Designing a minibinder against a MaoC-like dehydratase domain

The target was the N-terminal MaoC-like dehydratase domain of a protein from Cellvibrionales. Its site combined a largely hydrophobic helical surface, the exposed edge of a strand, and several positively charged side chains. All structures were models, so every effect on binding described here is a prediction.

Target sequence: MTQGNTKLKSSDTGDKDHWTYDRFVEGSAIGSTLKQLDYNTIDRWNVIYDSGRFLDHMPRGLAQVIIMSAYTEVVQPRPPGNLHLGQNVEVYGIPKVGDQMSCKVFCIGKQKKKGKCLVTFQVDVGLVSTSVTLFKGQLTVLWAR

Starting binder, 94 residues: SIKEEIIKLAKNLHKALKKEPKVNEDQADLAAAIISTSPYFFADIQPSEEKAEKSKLEVLKKTAEEILEDFKKKKSKEDFKFSVEFYKDLDLDD

The predicted pose of the binder on its target:
């Protein structure tokens, strides 16, 4: 009884491991995703904040929403127990409805402090059509595992 | 729900910031969005961690107060960027 097909049914072609601290490589690109600005997203912003109804331009706060959505889509699965320690956002340009945006996620820093693992990510968001950078964010997370 | 409380917190911070004469609207929008996107942070909490959820909400309330106080004291401005620290009191020694 040297082998059988019953144990070869499941294939680990996908990555089943959580992103652990040791898996991150400082300076590396982790992944990317595409996002498109639509009227529904702007409308929901306007309802929440009772805003001035600039219906075809992105409210600047949506930069933060796009950054975090890209981070959570690219860096998954994540272990439970992570703590978000810090966030920054820099906005250079405002897309219009219909613009497609490339969201690139990087690990830009790793640091251990007193047994705690800190990971810093950067998300760069640019227009697909021109490659112009629109906004970027950095977030520092206390990584649980 | 915690999600509704976070949105209410972000709305209240946004309104308070817009009343400050030194605050431009872009900064108010960004600050409110940083608070309102915290549900992404709660996605990392296990469902059995109700205490952790309440603790994170209290951190967000404290952070919103700190943001407002920082803008009230601000003497210079940077129109295109904004930064926030959560857990300012956290000693990384435990």
């Amino acid at each position: 009884m040297t082998q059988g097909n019953t144990k070869l049914k499941s294939s680990d072609t996908g990555d089943k491991d959580h992103w652990t601290y040791d898996r991150f490589v400082e300076g590396s690109a982790i992944g990317s995703t595409l996002k498109q600005l639509d009227y529904n997203t702007i409308d929901r912003w306007n309802v929440i904040y009772d805003s001035g109804r600039f219906l075809d331009h992105m409210p600047r706060g949506l930069a933060q929403v796009i950054i975090m959505s890209a981070y959570t889509e690219v860096v998954q699965p994540r272990p439970p127990g992570n703590l978000h320690l810090g966030q920054n956002v820099e906005v250079y340009g405002i897309p219009k409805v219909g613009d497609q945006m490339s969201c690139k996620v990087f690990c830009i820093g790793k640091q251990k402090k007193k047994g705690k693992c800190l990971v810093t990510f950067q998300v760069d968001v640019g227009l697909v059509s021109t490659s112009v950078t629109l906004f970027k964010g950095q977030l520092t997370v206390l990584w649980a595992r | 729900s915690i999600k509704e409380e976070i949105i209410k917190l972000a709305k209240n911070l946004h309104k308070a910031l817009k009343k400050e004469p030194k605050v431009n609207e872009d900064q108010a929008d960004l600050a409110a969005a940083i608070i309102s996107t915290s549900p992404y942070f709660f996605a990392d909490i296990q469902p059995s961690e109700e205490k952790a959820e309440k603790s994170k909400l209290e951190v967000l309330k404290k952070t919103a107060e700190e943001i407002l106080e920082d803008f009230k004291k601000k003497k210079s401005k940077e129109d295109f960027k904004f930064s926030v620290e959560f857990y300012k009191d956290l000693d990384l020694d435990d």

The binder's second helix lay across target Trp45, Tyr49, Gln64, Val65 and Met68. Its strand paired through backbone hydrogen bonds with target Leu85, Gln87, Val89 and Val91.

The first variant, L30W with S83N, was a poorer predicted binder than the start. Both new side chains kept their old target partners, Val89 for binder Trp30 and Asn88 for binder Asn83. The contacts offered no clear explanation.

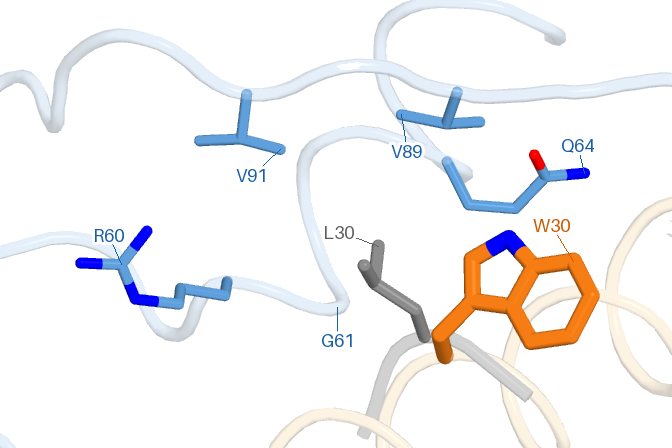
L30W near target Arg60, Val89 and Val91, with the old side chain gray, the new one orange and target residues blue. Only one of the repeated predictions is pictured each time, with dashes for its possible hydrogen bonds; the text counts only contacts that most of the models share.

A33G with F82I was predicted to boost binding and became the running best. In the second helix, binder Ala33 had rested against target Trp45, Gly61 and Gln64, which glycine only grazed. On the strand, binder Ile82 kept the backbone bond to target Val89. Losing a methyl group may have let the helix settle differently, and β-branched isoleucine suits strands, but neither swap was tested alone.

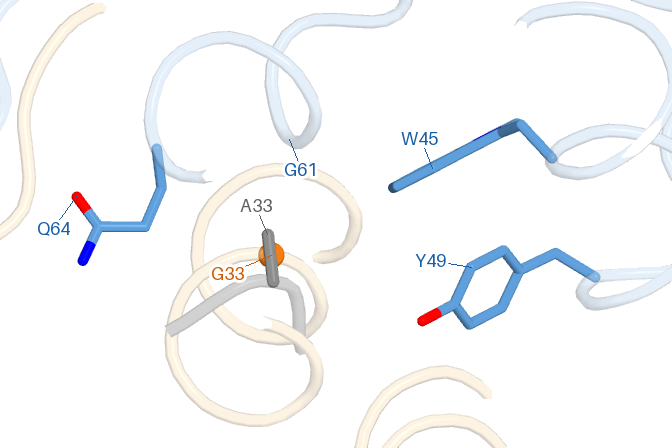
A33G beside target Trp45, Tyr49, Gly61 and Gln64.

Together, Y40L, K56L and V84L were expected to reduce affinity. Binder Leu40 met target Met68, which the tyrosine had only brushed in this model, and binder Leu84 kept the backbone bond to target Gln87. In the third helix, however, Leu56 could not replace the lysine's hydrogen bond to the backbone of target Asn82, a possible cost.

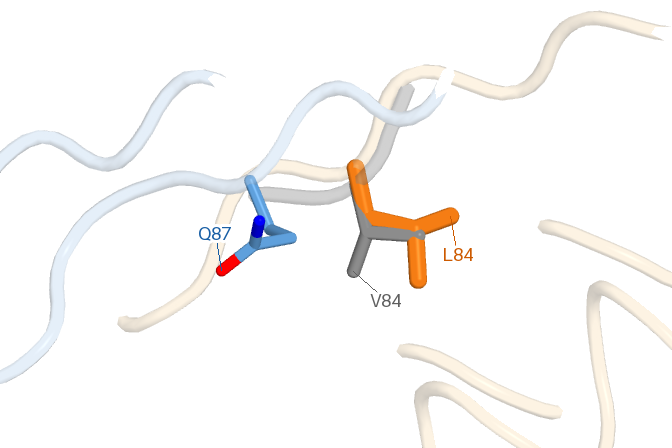
V84L next to target Gln87.

The pair E25R and V84R was predicted to diminish binding sharply. Binder Glu25, in the second helix, had formed a salt bridge with target Arg53, so arginine there probably turned attraction into repulsion. Binder Arg84 retained the backbone bond to target Gln87.

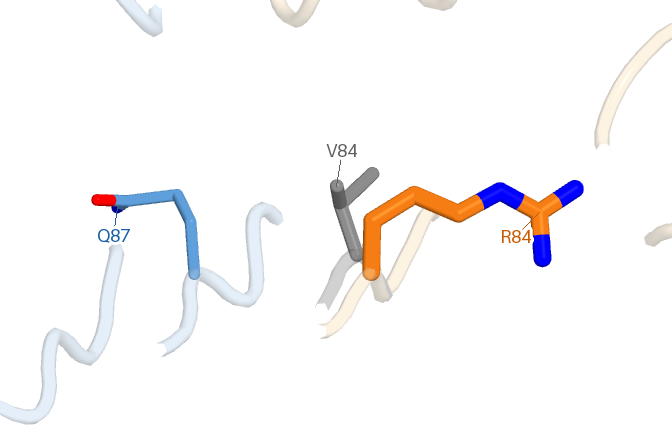
V84R next to target Gln87.

Combining E25P, Y40W and F86N gave a poorer predicted binder. Binder Pro25 gave up the salt bridge to target Arg53. On the strand, Asn86 replaced the phenylalanine's packing against target His84 with a hydrogen bond to that residue's backbone. These losses may have outweighed the fuller contact of binder Trp40 with target Met68, Ser69 and Thr72.

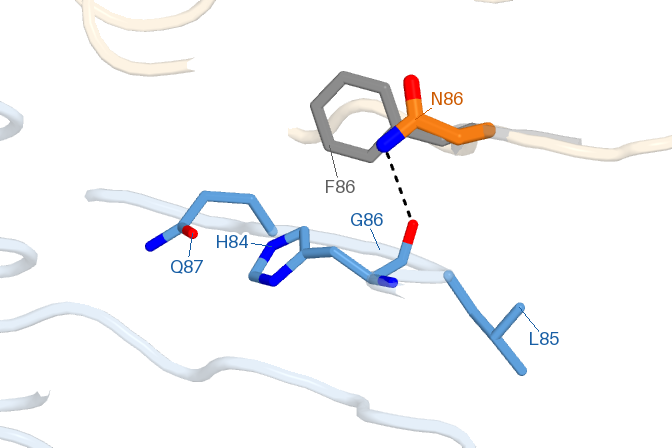
F86N beside target His84, Leu85, Gly86 and Gln87.

A10V, E85L and Y87V were expected to reduce affinity greatly. Binder Val10, in the first helix, pressed more closely on target Tyr49, while binder Leu85 stayed as peripheral as the glutamate. Binder Val87 kept the tyrosine's partners and added a backbone bond to target Leu85. Some contacts vanished elsewhere, including the backbone bond from binder Asp44 to target Gly81, but the size of the drop was unexplained.

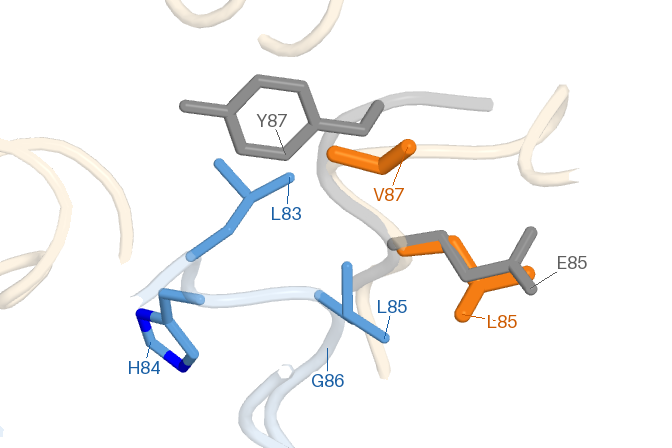
Y87V and E85L beside target Leu83, His84, Leu85 and Gly86.

The loop swaps A43I, F80Y and L92M were predicted to diminish binding. Binder position 43 made no lasting contact either way, and Tyr80 kept the backbone bond to target Val91. Binder Leu92 had touched target Lys116 and Leu118, whereas methionine reached only the lysine, perhaps sacrificing useful hydrophobic contact.

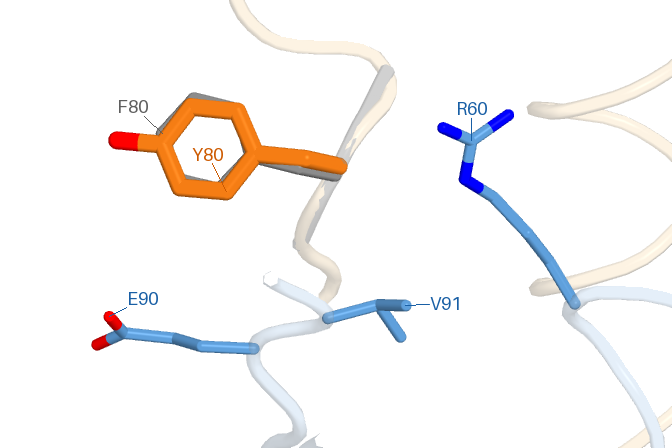
F80Y near target Arg60, Glu90 and Val91.

With D26E, L30K and F86I, the variant was a much poorer predicted binder. In the second helix, Asp26 had formed salt bridges with target Arg53 and Arg60, but glutamate held only Arg60. Binder Lys30 largely withdrew from that arginine, plausibly because both were positive. Binder Ile86 kept the phenylalanine's contacts, yet the whole binder shifted and its Asp44 lost the salt bridge to target Arg78.

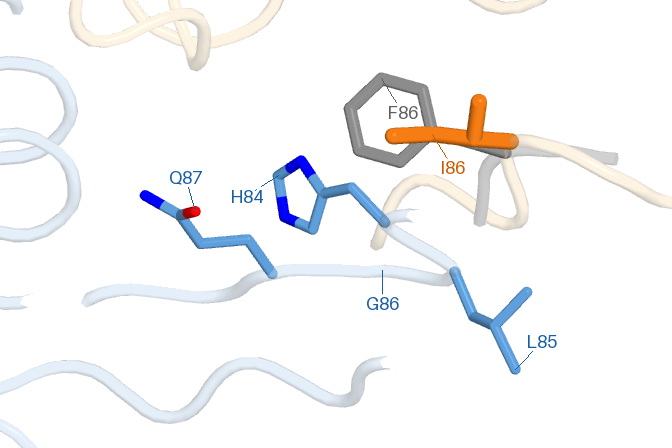
F86I beside target His84, Leu85, Gly86 and Gln87.

A10G, S36Y and I45F were expected to enhance affinity, and this variant became the running best. In the second helix, Ser36 had hardly reached target Tyr49, whereas tyrosine lay against target Trp45, Ile48, Leu62 and Val65. Binder Phe45, in a loop, found target Leu83 where isoleucine had no steady partner. Binder Gly10, like alanine, only skimmed target Tyr49. Burying aromatic rings against hydrophobic surface was the likeliest benefit, although the swaps were not separated.

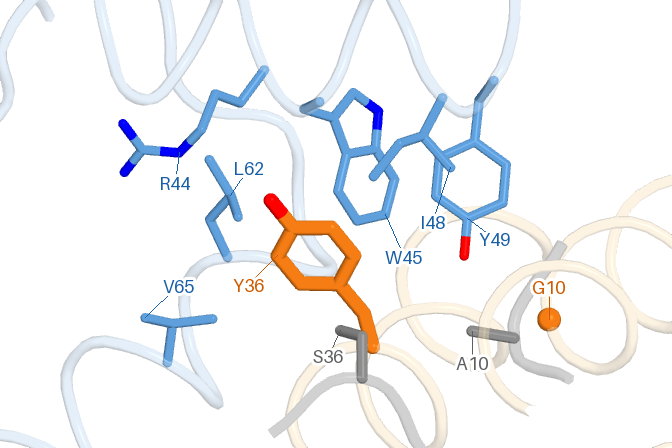
S36Y and A10G near target Trp45, Ile48, Tyr49, Leu62 and Val65.

I6L with E25K was predicted to diminish binding relative to this new running best. Binder position 6, in the first helix, stayed clear of the target. Binder Lys25 replaced the salt bridge to target Arg53 with a like charge, again suggesting that an acid suited this position.

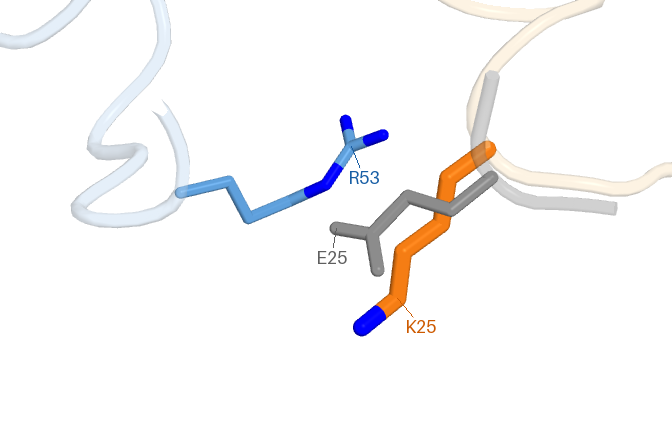
E25K next to target Arg53.

Q46E, F86W and D94E yielded a poorer predicted binder. Binder Glu46 lost the glutamine's loop contact with target Pro80. Binder Trp86 traded side-chain packing with target Leu85 for Gln87, and Tyr36 lost touch with target Leu62. A new hydrogen bond from the binder's terminal Glu94 to the backbone of target Lys114 apparently did not compensate.

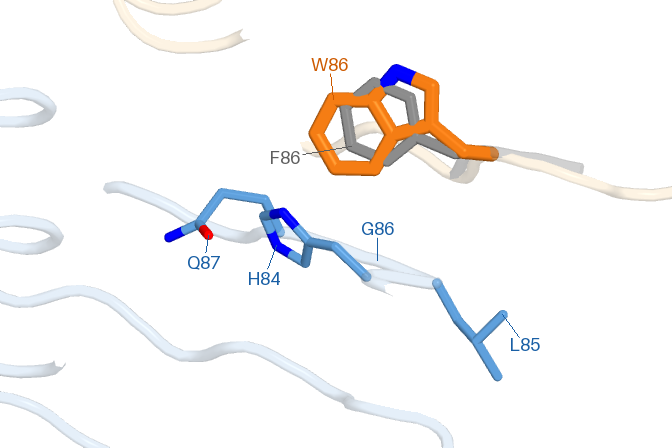
F86W beside target His84, Leu85, Gly86 and Gln87.

A31P and K56F were expected to reduce affinity substantially. Neither position had steady target contact before or after. Proline lacks the backbone hydrogen that a helix needs, so it may have distorted the second helix. Consistent with that, binder Tyr36 left target Trp45 and Leu62, and binder Tyr40 left target Met68.

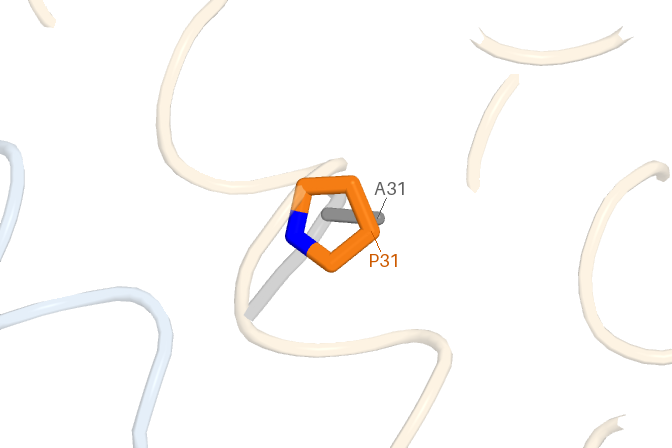
A31P, with no target residue close enough to be drawn.

The strand swaps K81E and F86K made a far poorer predicted binder. Binder Lys81 had lain against target Glu90, so glutamate brought negative charges together. Binder Lys86 kept the backbone bond but lost the ring's packing against target His84, Leu85 and Gly86. Either change could have been costly.

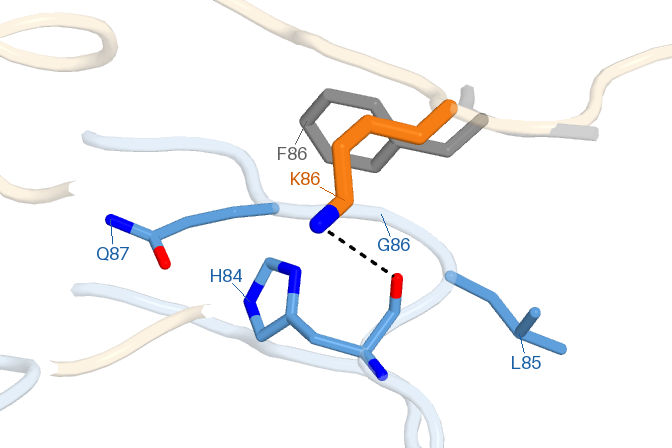
F86K beside target His84, Leu85, Gly86 and Gln87.

I82K with D93S was predicted to diminish binding markedly. Binder Lys82 preserved the backbone bond to target Val89 but not the isoleucine's hydrophobic contact with it. In the binder's tail, Ser93 gave up the aspartate's salt bridge to target Lys113. Intact strand pairing was seemingly not enough.

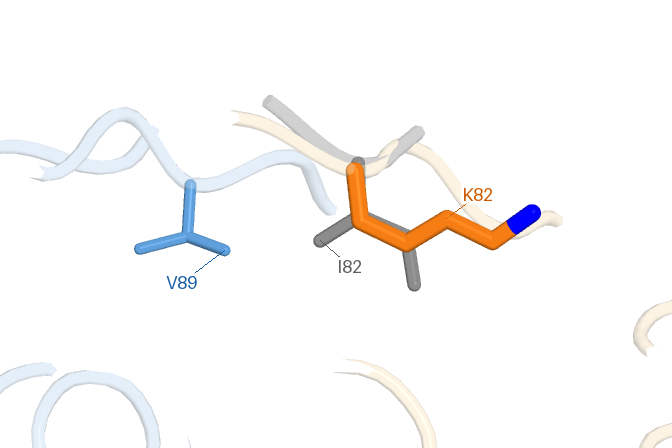
I82K next to target Val89.

D26W, T37F and Y40I, all in the second helix, were expected to reduce affinity severely. Binder Trp26 could not form the salt bridges to target Arg53 and Arg60, and Ile40 abandoned target Met68, Ser69 and Thr72. Binder Phe37 exchanged the threonine's contacts with target Gln64 and Met68 for Trp45 and Leu62. Binder Tyr36 lost those same partners, suggesting that the rings competed for space.

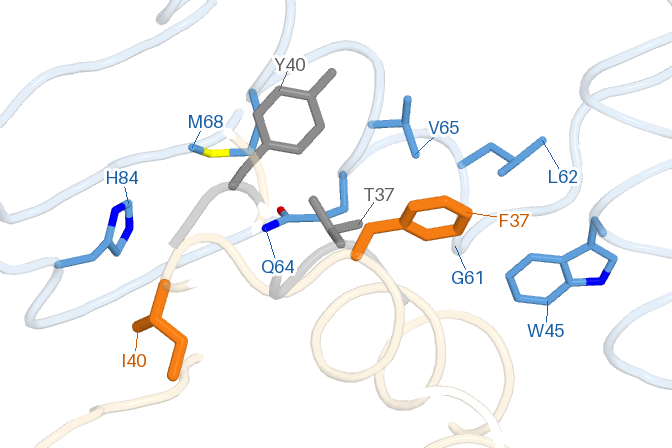
T37F and Y40I near target Trp45, Leu62, Gln64, Val65, Met68 and His84.

L30M with Y40H produced a much poorer predicted binder. Binder Met30 kept the contact with target Arg60 and also reached Val89 and Val91. However, the smaller, more polar His40 held none of the tyrosine's partners, and binder Tyr36 again lost target Trp45 and Leu62. The helix was probably less well seated.

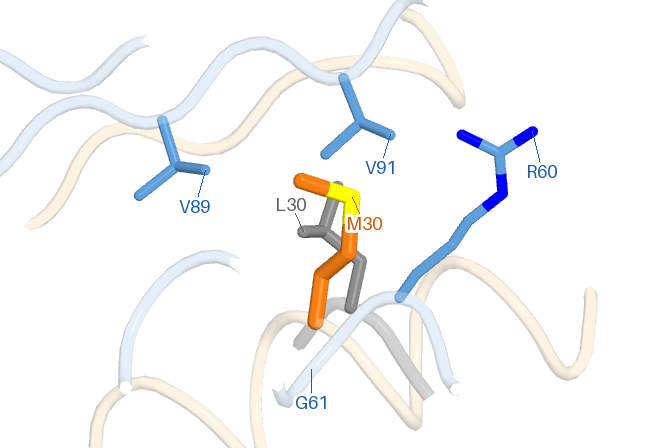
L30M near target Arg60, Gly61, Val89 and Val91.

The best design overall carried A10G, A33G, S36Y, I45F and F82I. It was a far better predicted binder than the start, with a confidently modeled interface.

Final sequence: SIKEEIIKLGKNLHKALKKEPKVNEDQADLAAGIIYTSPYFFADFQPSEEKAEKSKLEVLKKTAEEILEDFKKKKSKEDFKISVEFYKDLDLDD

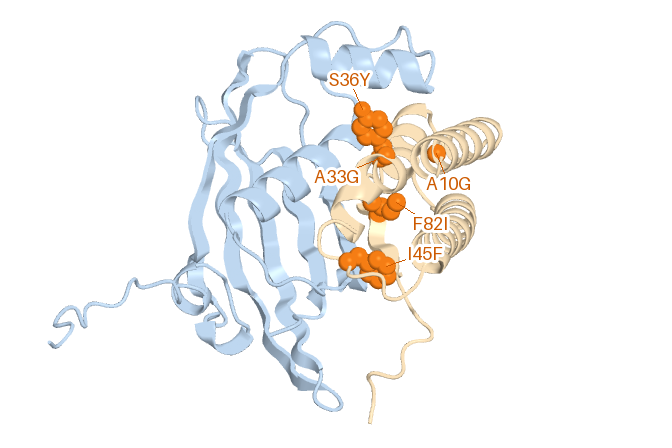
The final complex, with the target pale blue, the binder pale orange and side chains that differ from the start as orange spheres.

Because swaps came in groups, preferences at single positions remained inferences. The predictions favored aromatic side chains on the binder: Tyr36 against target Trp45, Ile48, Leu62 and Val65, Tyr40 against target Met68, Ser69 and Thr72, and Phe45 against target Leu83. Nearby, they favored small residues at binder positions 10, 33 and 37. Along the target's exposed strand, they favored backbone pairing supported by the binder's hydrophobic Ile82, Val84 and Phe86.

They also favored complementary charges, with binder Glu25 and Asp26 at target Arg53 and Arg60, binder Asp44 at target Arg78, binder Asp93 at target Lys113, and binder Lys81 near target Glu90. They disfavored like charges facing each other, proline within the second helix, a bulky neighbor crowding binder Tyr36, and polar or charged replacements for the strand's hydrophobic side chains.